# Side-chain replacements in a minibinder for a LytTR-type protein

The target is an HTH LytTR-type domain-containing protein from Paenibacillus.

Target sequence: MNLPLPCINKNKDKVSVFIEEVVLFTVQKNDLLVHTVTEKYILRLQGSLDAFEVIFSPFGFSKLDSGNLVHLAKIKYIDEKLRTAHFDNNLQVNISMPNMHKVKHLPRKTKKTRVDHAI

Starting binder sequence: SRRIRKIENAMKVLRNNIAEYKKLLAEAKADRKAAGGPKTKRGKKAQILINAYKATIKSLKVRLKDAKKMYRKALQ

Predicted structure:
């Protein structure tokens, strides 16, 4: 189901952001921010990242740090050395050490293609 | 204790979000009427939101029912 989130854009217009386009939620001051790959919005629903983790877990969201709630399927790769999750358009977030297990099956950063030596 | 407080907080947020989506649904219905019904360009856009808000409210009510069940189990 593609859930519409009531938001405010940078021009202070009321807009709907559909949850399938959301890559992560963050907190800035007293606002909950909704991030797509191209823009960020202010969420018009009351709550906390902890509460929204419970509510949006069926949509594939999980906290990777105290300050984020991440759409795991949107992660392009993990930088294990830096403990960061990377999305399109150079967007990235930190992963706390206890949360690294949540991303252990996701692709890792690689700089070149390896060729199997069958012979 | 902490688990119980987390579940209580989620239920409060769910109730507030359901109420907010009911307001959004009412606004979208008013927009559809102002646009001259569901078959105009603006009315079709409002109808998409009406359908999405109804489905969202239904889904959040299910989530609230599940949270109430978790809460009752945690009190035992």

Every structure and binding effect described here is a computational prediction, not a measurement.

## E20K

Is the E20K candidate a poorer binder than the starting design? Yes, it is predicted to be poorer, and it is dropped.

Position 20, in the binder's first helix, rests against target L45 as either glutamate or lysine. Lysine, however, puts a positive charge near target R44, so exchanging an acid for a base probably introduces repulsion.

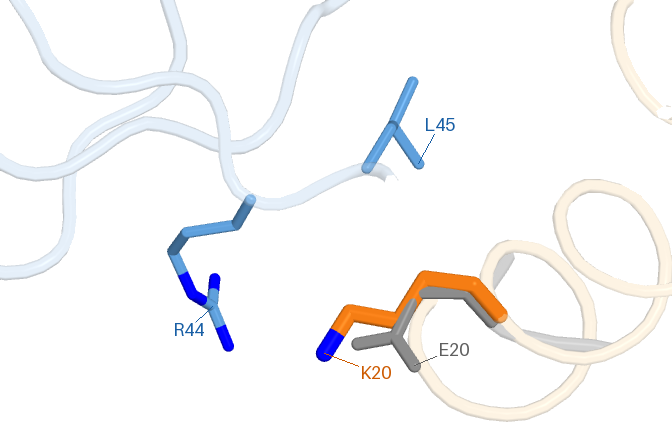
E20K beside target R44 and L45, with the old side chain gray, the new one orange and target residues blue. Dashes in these pictures mark polar contacts in a single prediction; the text follows the consensus of the predictions, so the two can differ.

## I7L/T56A

Would I7L/T56A hurt how the starting design sticks to the target? No, it is predicted to help, and both replacements are carried forward.

Binder position 7, in the first helix, has no lasting target contact before or after. In the second helix, T56 lies against target L3, whereas the smaller alanine only grazes target M1 and L3. Removing a branched, polar group may ease the fit, but neither replacement is tested alone.

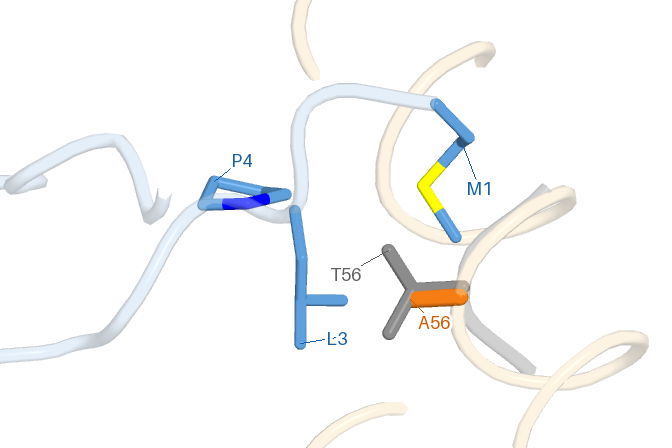
T56A with target M1, L3 and P4.

## N17S/R63K

Does N17S/R63K enhance binding over the best design so far? No, predicted binding falls sharply, and the pair is discarded.

In the first helix, serine hardly reaches target L45, which N17 contacts. In the second, R63 hydrogen-bonds to the backbone of target V54 and leans on target P58, while lysine only brushes that region. Binder E20 gains a salt bridge to target R44, but binder K6 loses one to target E53. Shortening both side chains plausibly loosens the interface.

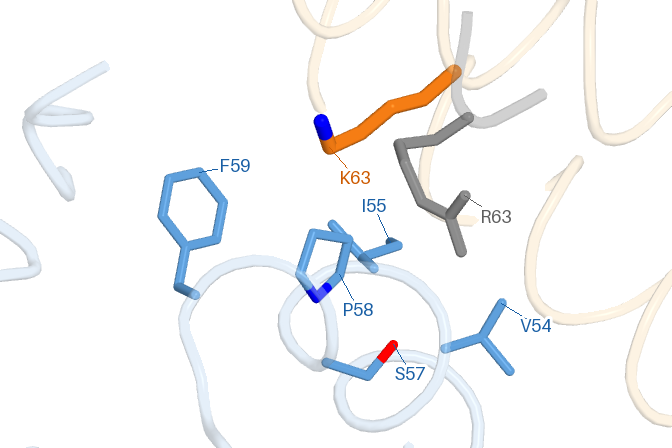
R63K with target V54, I55, P58 and F59.

## R63Y

If you try R63Y in the best design so far, what outcome would you anticipate? A large decline in predicted binding, so arginine stays.

Tyrosine settles against target F59 but gives up the backbone hydrogen bond and the contact with target P58. Binder K6 also loses target D50 and E53. This lone replacement suggests that a ring cannot substitute for arginine's long reach and hydrogen-bonding tip.

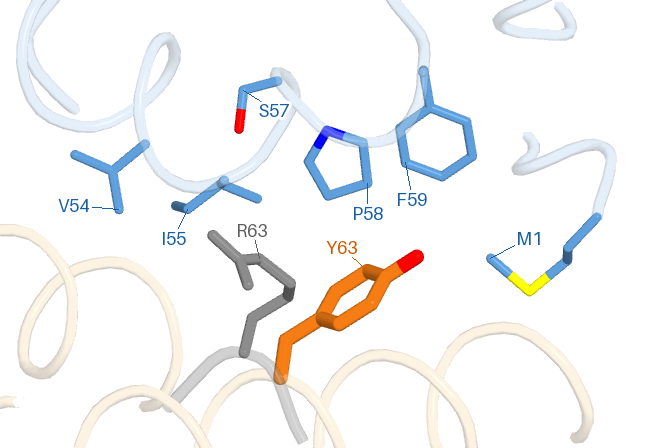
R63Y with target V54, P58 and F59.

## K6R/N17R/R63Y

Is K6R/N17R/R63Y an improvement or a regression over the best design so far? A large regression in predicted binding, and nothing is kept.

Beforehand, binder K6 pairs with target E53, binder N17 touches target L45, and binder R63 bonds to the target backbone. The candidate cannot be placed reliably on the target, so its new contacts are unknown. R63Y is costly alone and may account for much of the loss.

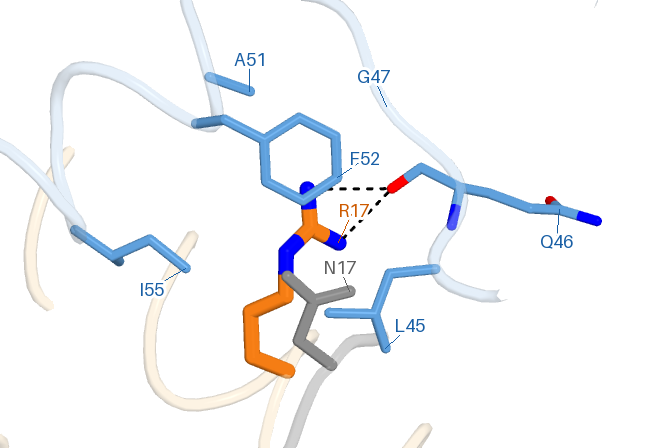
N17R with target L45, Q46, G47 and I55.

## E20L

Would E20L bind more weakly than the best design so far, or more strongly? More weakly, by prediction, so glutamate remains.

Leucine preserves the contact with target L45. Binder N17 gains a hydrogen bond to the backbone of target Q46, while binder R63 loses its bond to target V54. With both lysine and leucine faring worse, an acid seems to suit this spot near target R44.

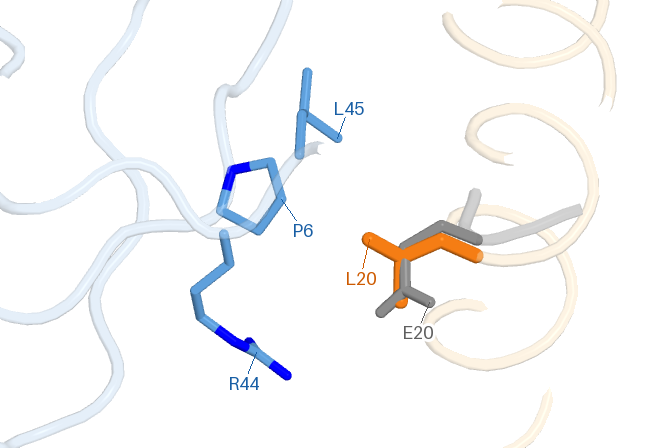
E20L with target P6, R44 and L45.

## V13M/N17L/A55L

Is V13M/N17L/A55L a poorer binder than the best design so far? Yes, it is predicted to be far poorer and is set aside.

Binder M13 meets the same target residues as valine: G47, A51, F52 and I55. Binder L17 keeps target L45 and adds target I55, while position 55 still only skims target M1. However, binder K6 loses its salt bridge and binder A10 loses target V54. Extra bulk may unseat the first helix, though no single replacement can be blamed.

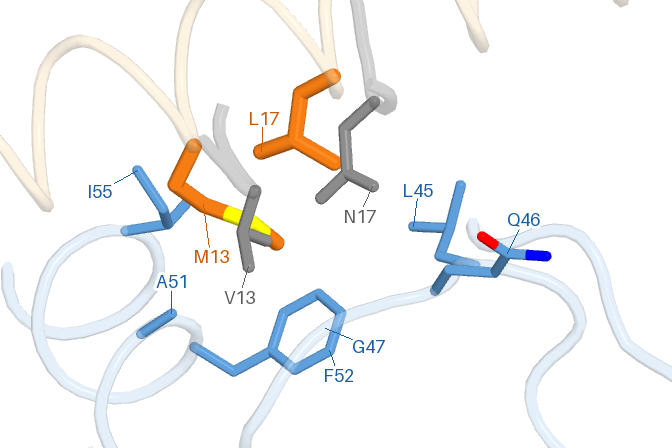
V13M/N17L with target L45, G47, A51, F52 and I55.

## A52F/A55L

Would A52F/A55L hurt how the best design so far sticks to the target? Yes, it is predicted to hurt, so both alanines stay.

In the second helix, the new phenylalanine keeps alanine's contact with target P4 and also reaches target F18. Leucine at 55 hardly engages target M1, much like alanine. These contacts do not explain the decline.

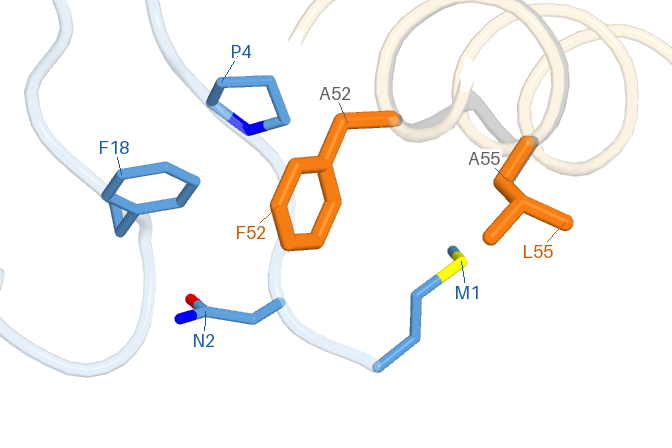
A52F/A55L with target M1, P4 and F18.

## A52Q

Does A52Q enhance binding over the best design so far? Yes, it enhances predicted binding and joins I7L/T56A.

Glutamine lies against target F18 instead of target P4, and binder Y53 also leaves that proline. A flexible side chain with a polar end may suit this site, although the contacts alone do not explain the gain.

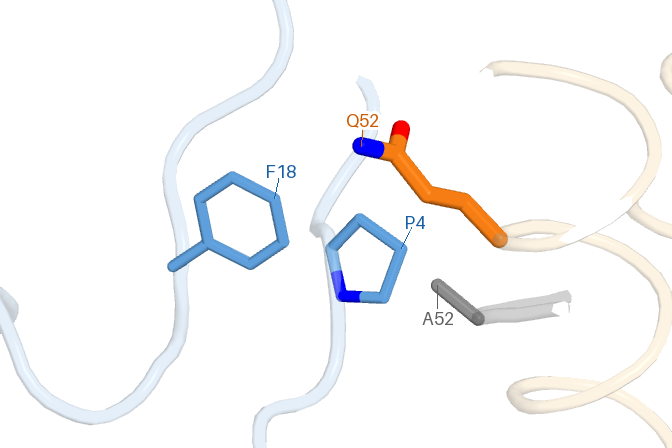
A52Q with target P4 and F18.

## A10S

What would you anticipate from adding A10S to the best design so far? A steep decline in predicted binding, so alanine is retained.

Serine keeps this first-helix position against target V54 and adds target A51, while binder Y21 and Y53 pick up target P4. Despite the added contacts, burying a hydroxyl among nonpolar side chains probably costs it water without supplying a hydrogen-bond partner. Serine also favors helices less than alanine does.

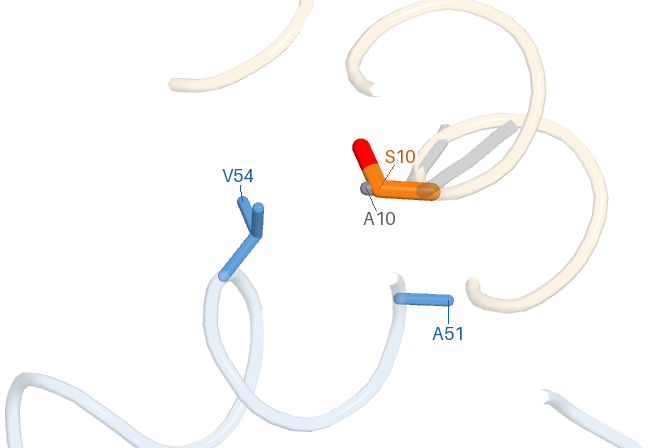
A10S with target A51 and V54.

## L7F/Y21L/L24M

Is L7F/Y21L/L24M an improvement or a regression over the best design so far? An improvement in predicted binding, and all three first-helix replacements are adopted.

Binder F7 rests on target V54, which leucine only grazes. Binder L21 gives up tyrosine's hydrogen bond to the backbone of target P4 but still covers target P6 and L45. Binder M24 keeps target P6 and extends to target R44.

Elsewhere, binder N17 bonds to the backbone of target Q46, binder E27 forms a salt bridge with target K14, and binder Q52 meets target P4. Binder K6 loses its salt bridge, and binder E20 leaves target L45. A better nonpolar fit may underlie the gain, which belongs to the group.

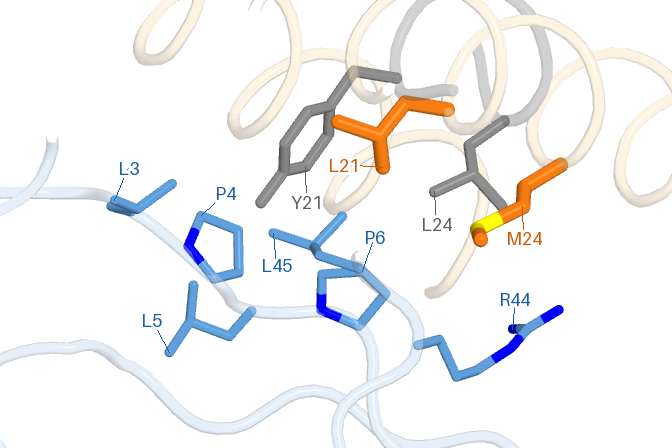
Y21L/L24M with target P4, P6, R44 and L45.

## L14I

Would L14I bind more weakly than the best design so far, or more strongly? Probably neither: the predictions are roughly equal, and leucine stays.

Both isomers contact target I55 from the first helix, suggesting that either nonpolar shape serves. Binder V13 loses target F52, and binder R63 loses its backbone hydrogen bond, by now made to target I55, without evident cost.

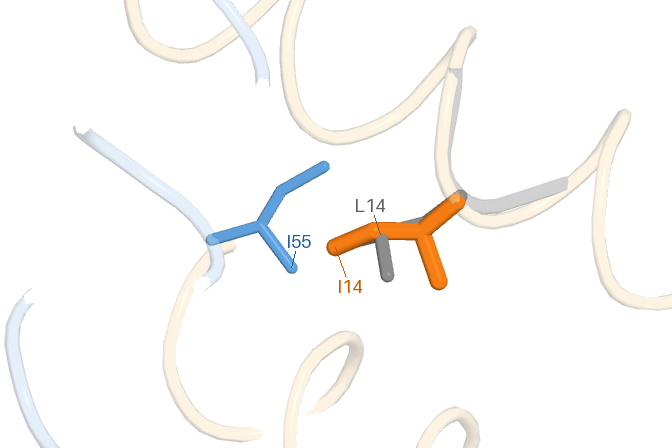
L14I with target I55.

## S59T

Is S59T a poorer binder than the best design so far? No, it is predicted to be equivalent, and serine is kept.

In the second helix, threonine retains serine's contact with target L3, adds target M1 and hydrogen-bonds to the backbone of target N2. Binder R63 gains a backbone bond to target V54 but loses target F59. Chain ends are often mobile, which may limit the value of threonine's new contacts.

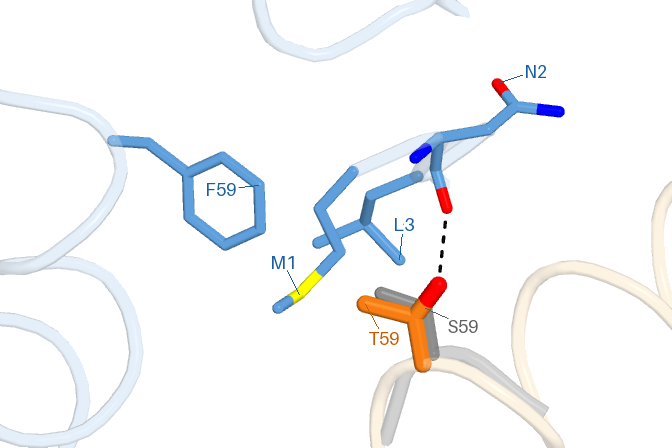
S59T with target M1, N2 and L3.

## N9Y/A55P/R63K

Would N9Y/A55P/R63K hurt how the best design so far sticks to the target? Yes, it is predicted to hurt badly and is rejected.

Binder Y9 lies against target S48 and A51, which asparagine scarcely reaches. Proline at 55 loses alanine's contact with target P4 and may distort the second helix. Binder K63 retains only target F59, losing target P58 and the hydrogen bond to target I55. Either loss could contribute.

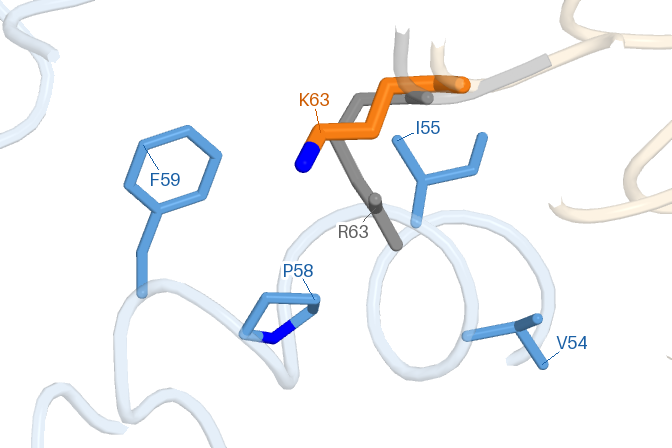
R63K with target V54, I55, P58 and F59.

## Q52D/L60F

Does Q52D/L60F enhance binding over the best design so far? No, predicted binding is essentially unaltered, and neither replacement is adopted.

Aspartate reproduces glutamine's contact with target P4 and its hydrogen bond to target S16. Binder L60 only brushes target L3, whereas phenylalanine engages target L3, L45 and F56. Binder E27 gains a salt bridge to target R44, but binder R63 loses its backbone bond, so gains and losses may cancel.

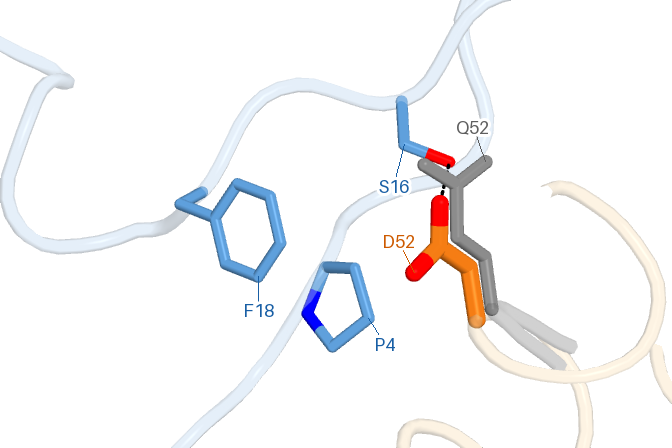
Q52D with target P4, S16 and F18.

## L14F/N17W/A56D

If you try L14F/N17W/A56D in the best design so far, what would you expect? A decline in predicted binding, so the candidate is dropped.

Binder F14 still meets target I55, and binder D56 touches target L3 as well as P4. Tryptophan spreads across target L3 through P6, L45 and F56, bonding to the target backbone at P4 instead of Q46. The binder shifts, and its L21 loses target P6 and L45, perhaps displaced by the large ring.

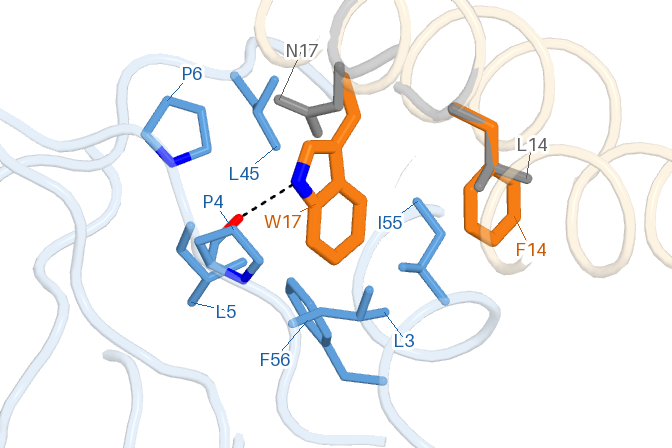
N17W/L14F with target P4, P6, L45, I55 and F56, the old binder overlaid on the new pose.

## The best design: I7F/Y21L/L24M/A52Q/T56A

The best design overall combines I7L/T56A, A52Q and L7F/Y21L/L24M. It is predicted to bind far better than the start, with a confidently modelled interface.

Final sequence: SRRIRKFENAMKVLRNNIAELKKMLAEAKADRKAAGGPKTKRGKKAQILINQYKAAIKSLKVRLKDAKKMYRKALQ

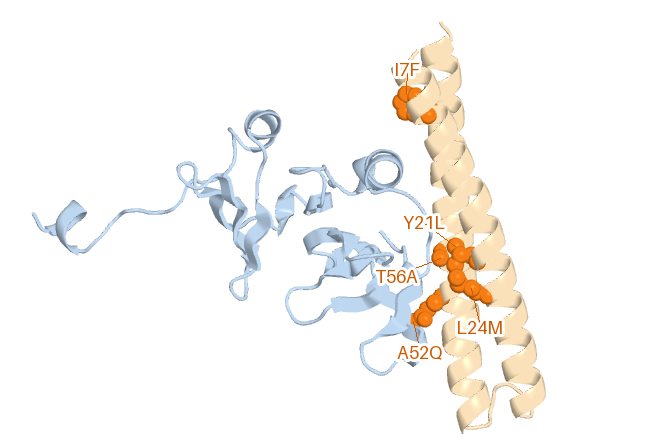
The final complex, with the target pale blue, the binder pale orange and side chains that differ from the start as orange spheres.

## What this target wants from a binder

The predictions favor a largely nonpolar face on the first helix. Binder F7, A10, V13 and L14 cover the target helix around V54 and I55, with alanine preferred to serine at 10 and either leucine or isoleucine accepted at 14. Binder L21 and M24 cover the patch formed by target P6, R44 and L45. Polar support comes from asparagine at 17, bonding to the target backbone, and glutamates at 20 and 27, near target R44 and K14 respectively.

On the second helix, they favor arginine at 63, which bonds to the backbone of target I55 and rests on target P58 and F59. Every candidate replacing it fares far worse. Position 52 suits a polar side chain reaching target S16, while small residues at 55, 56 and 59 fit against target L3 and P4.

The predictions disfavor serine at 10, lysine or leucine at 20, and tyrosine at 63. Lysine at 63, bulk at 17, and leucine or proline at 55 also look unfavorable, though they are tested only in combinations. Extra contacts alone do not reliably improve predicted binding.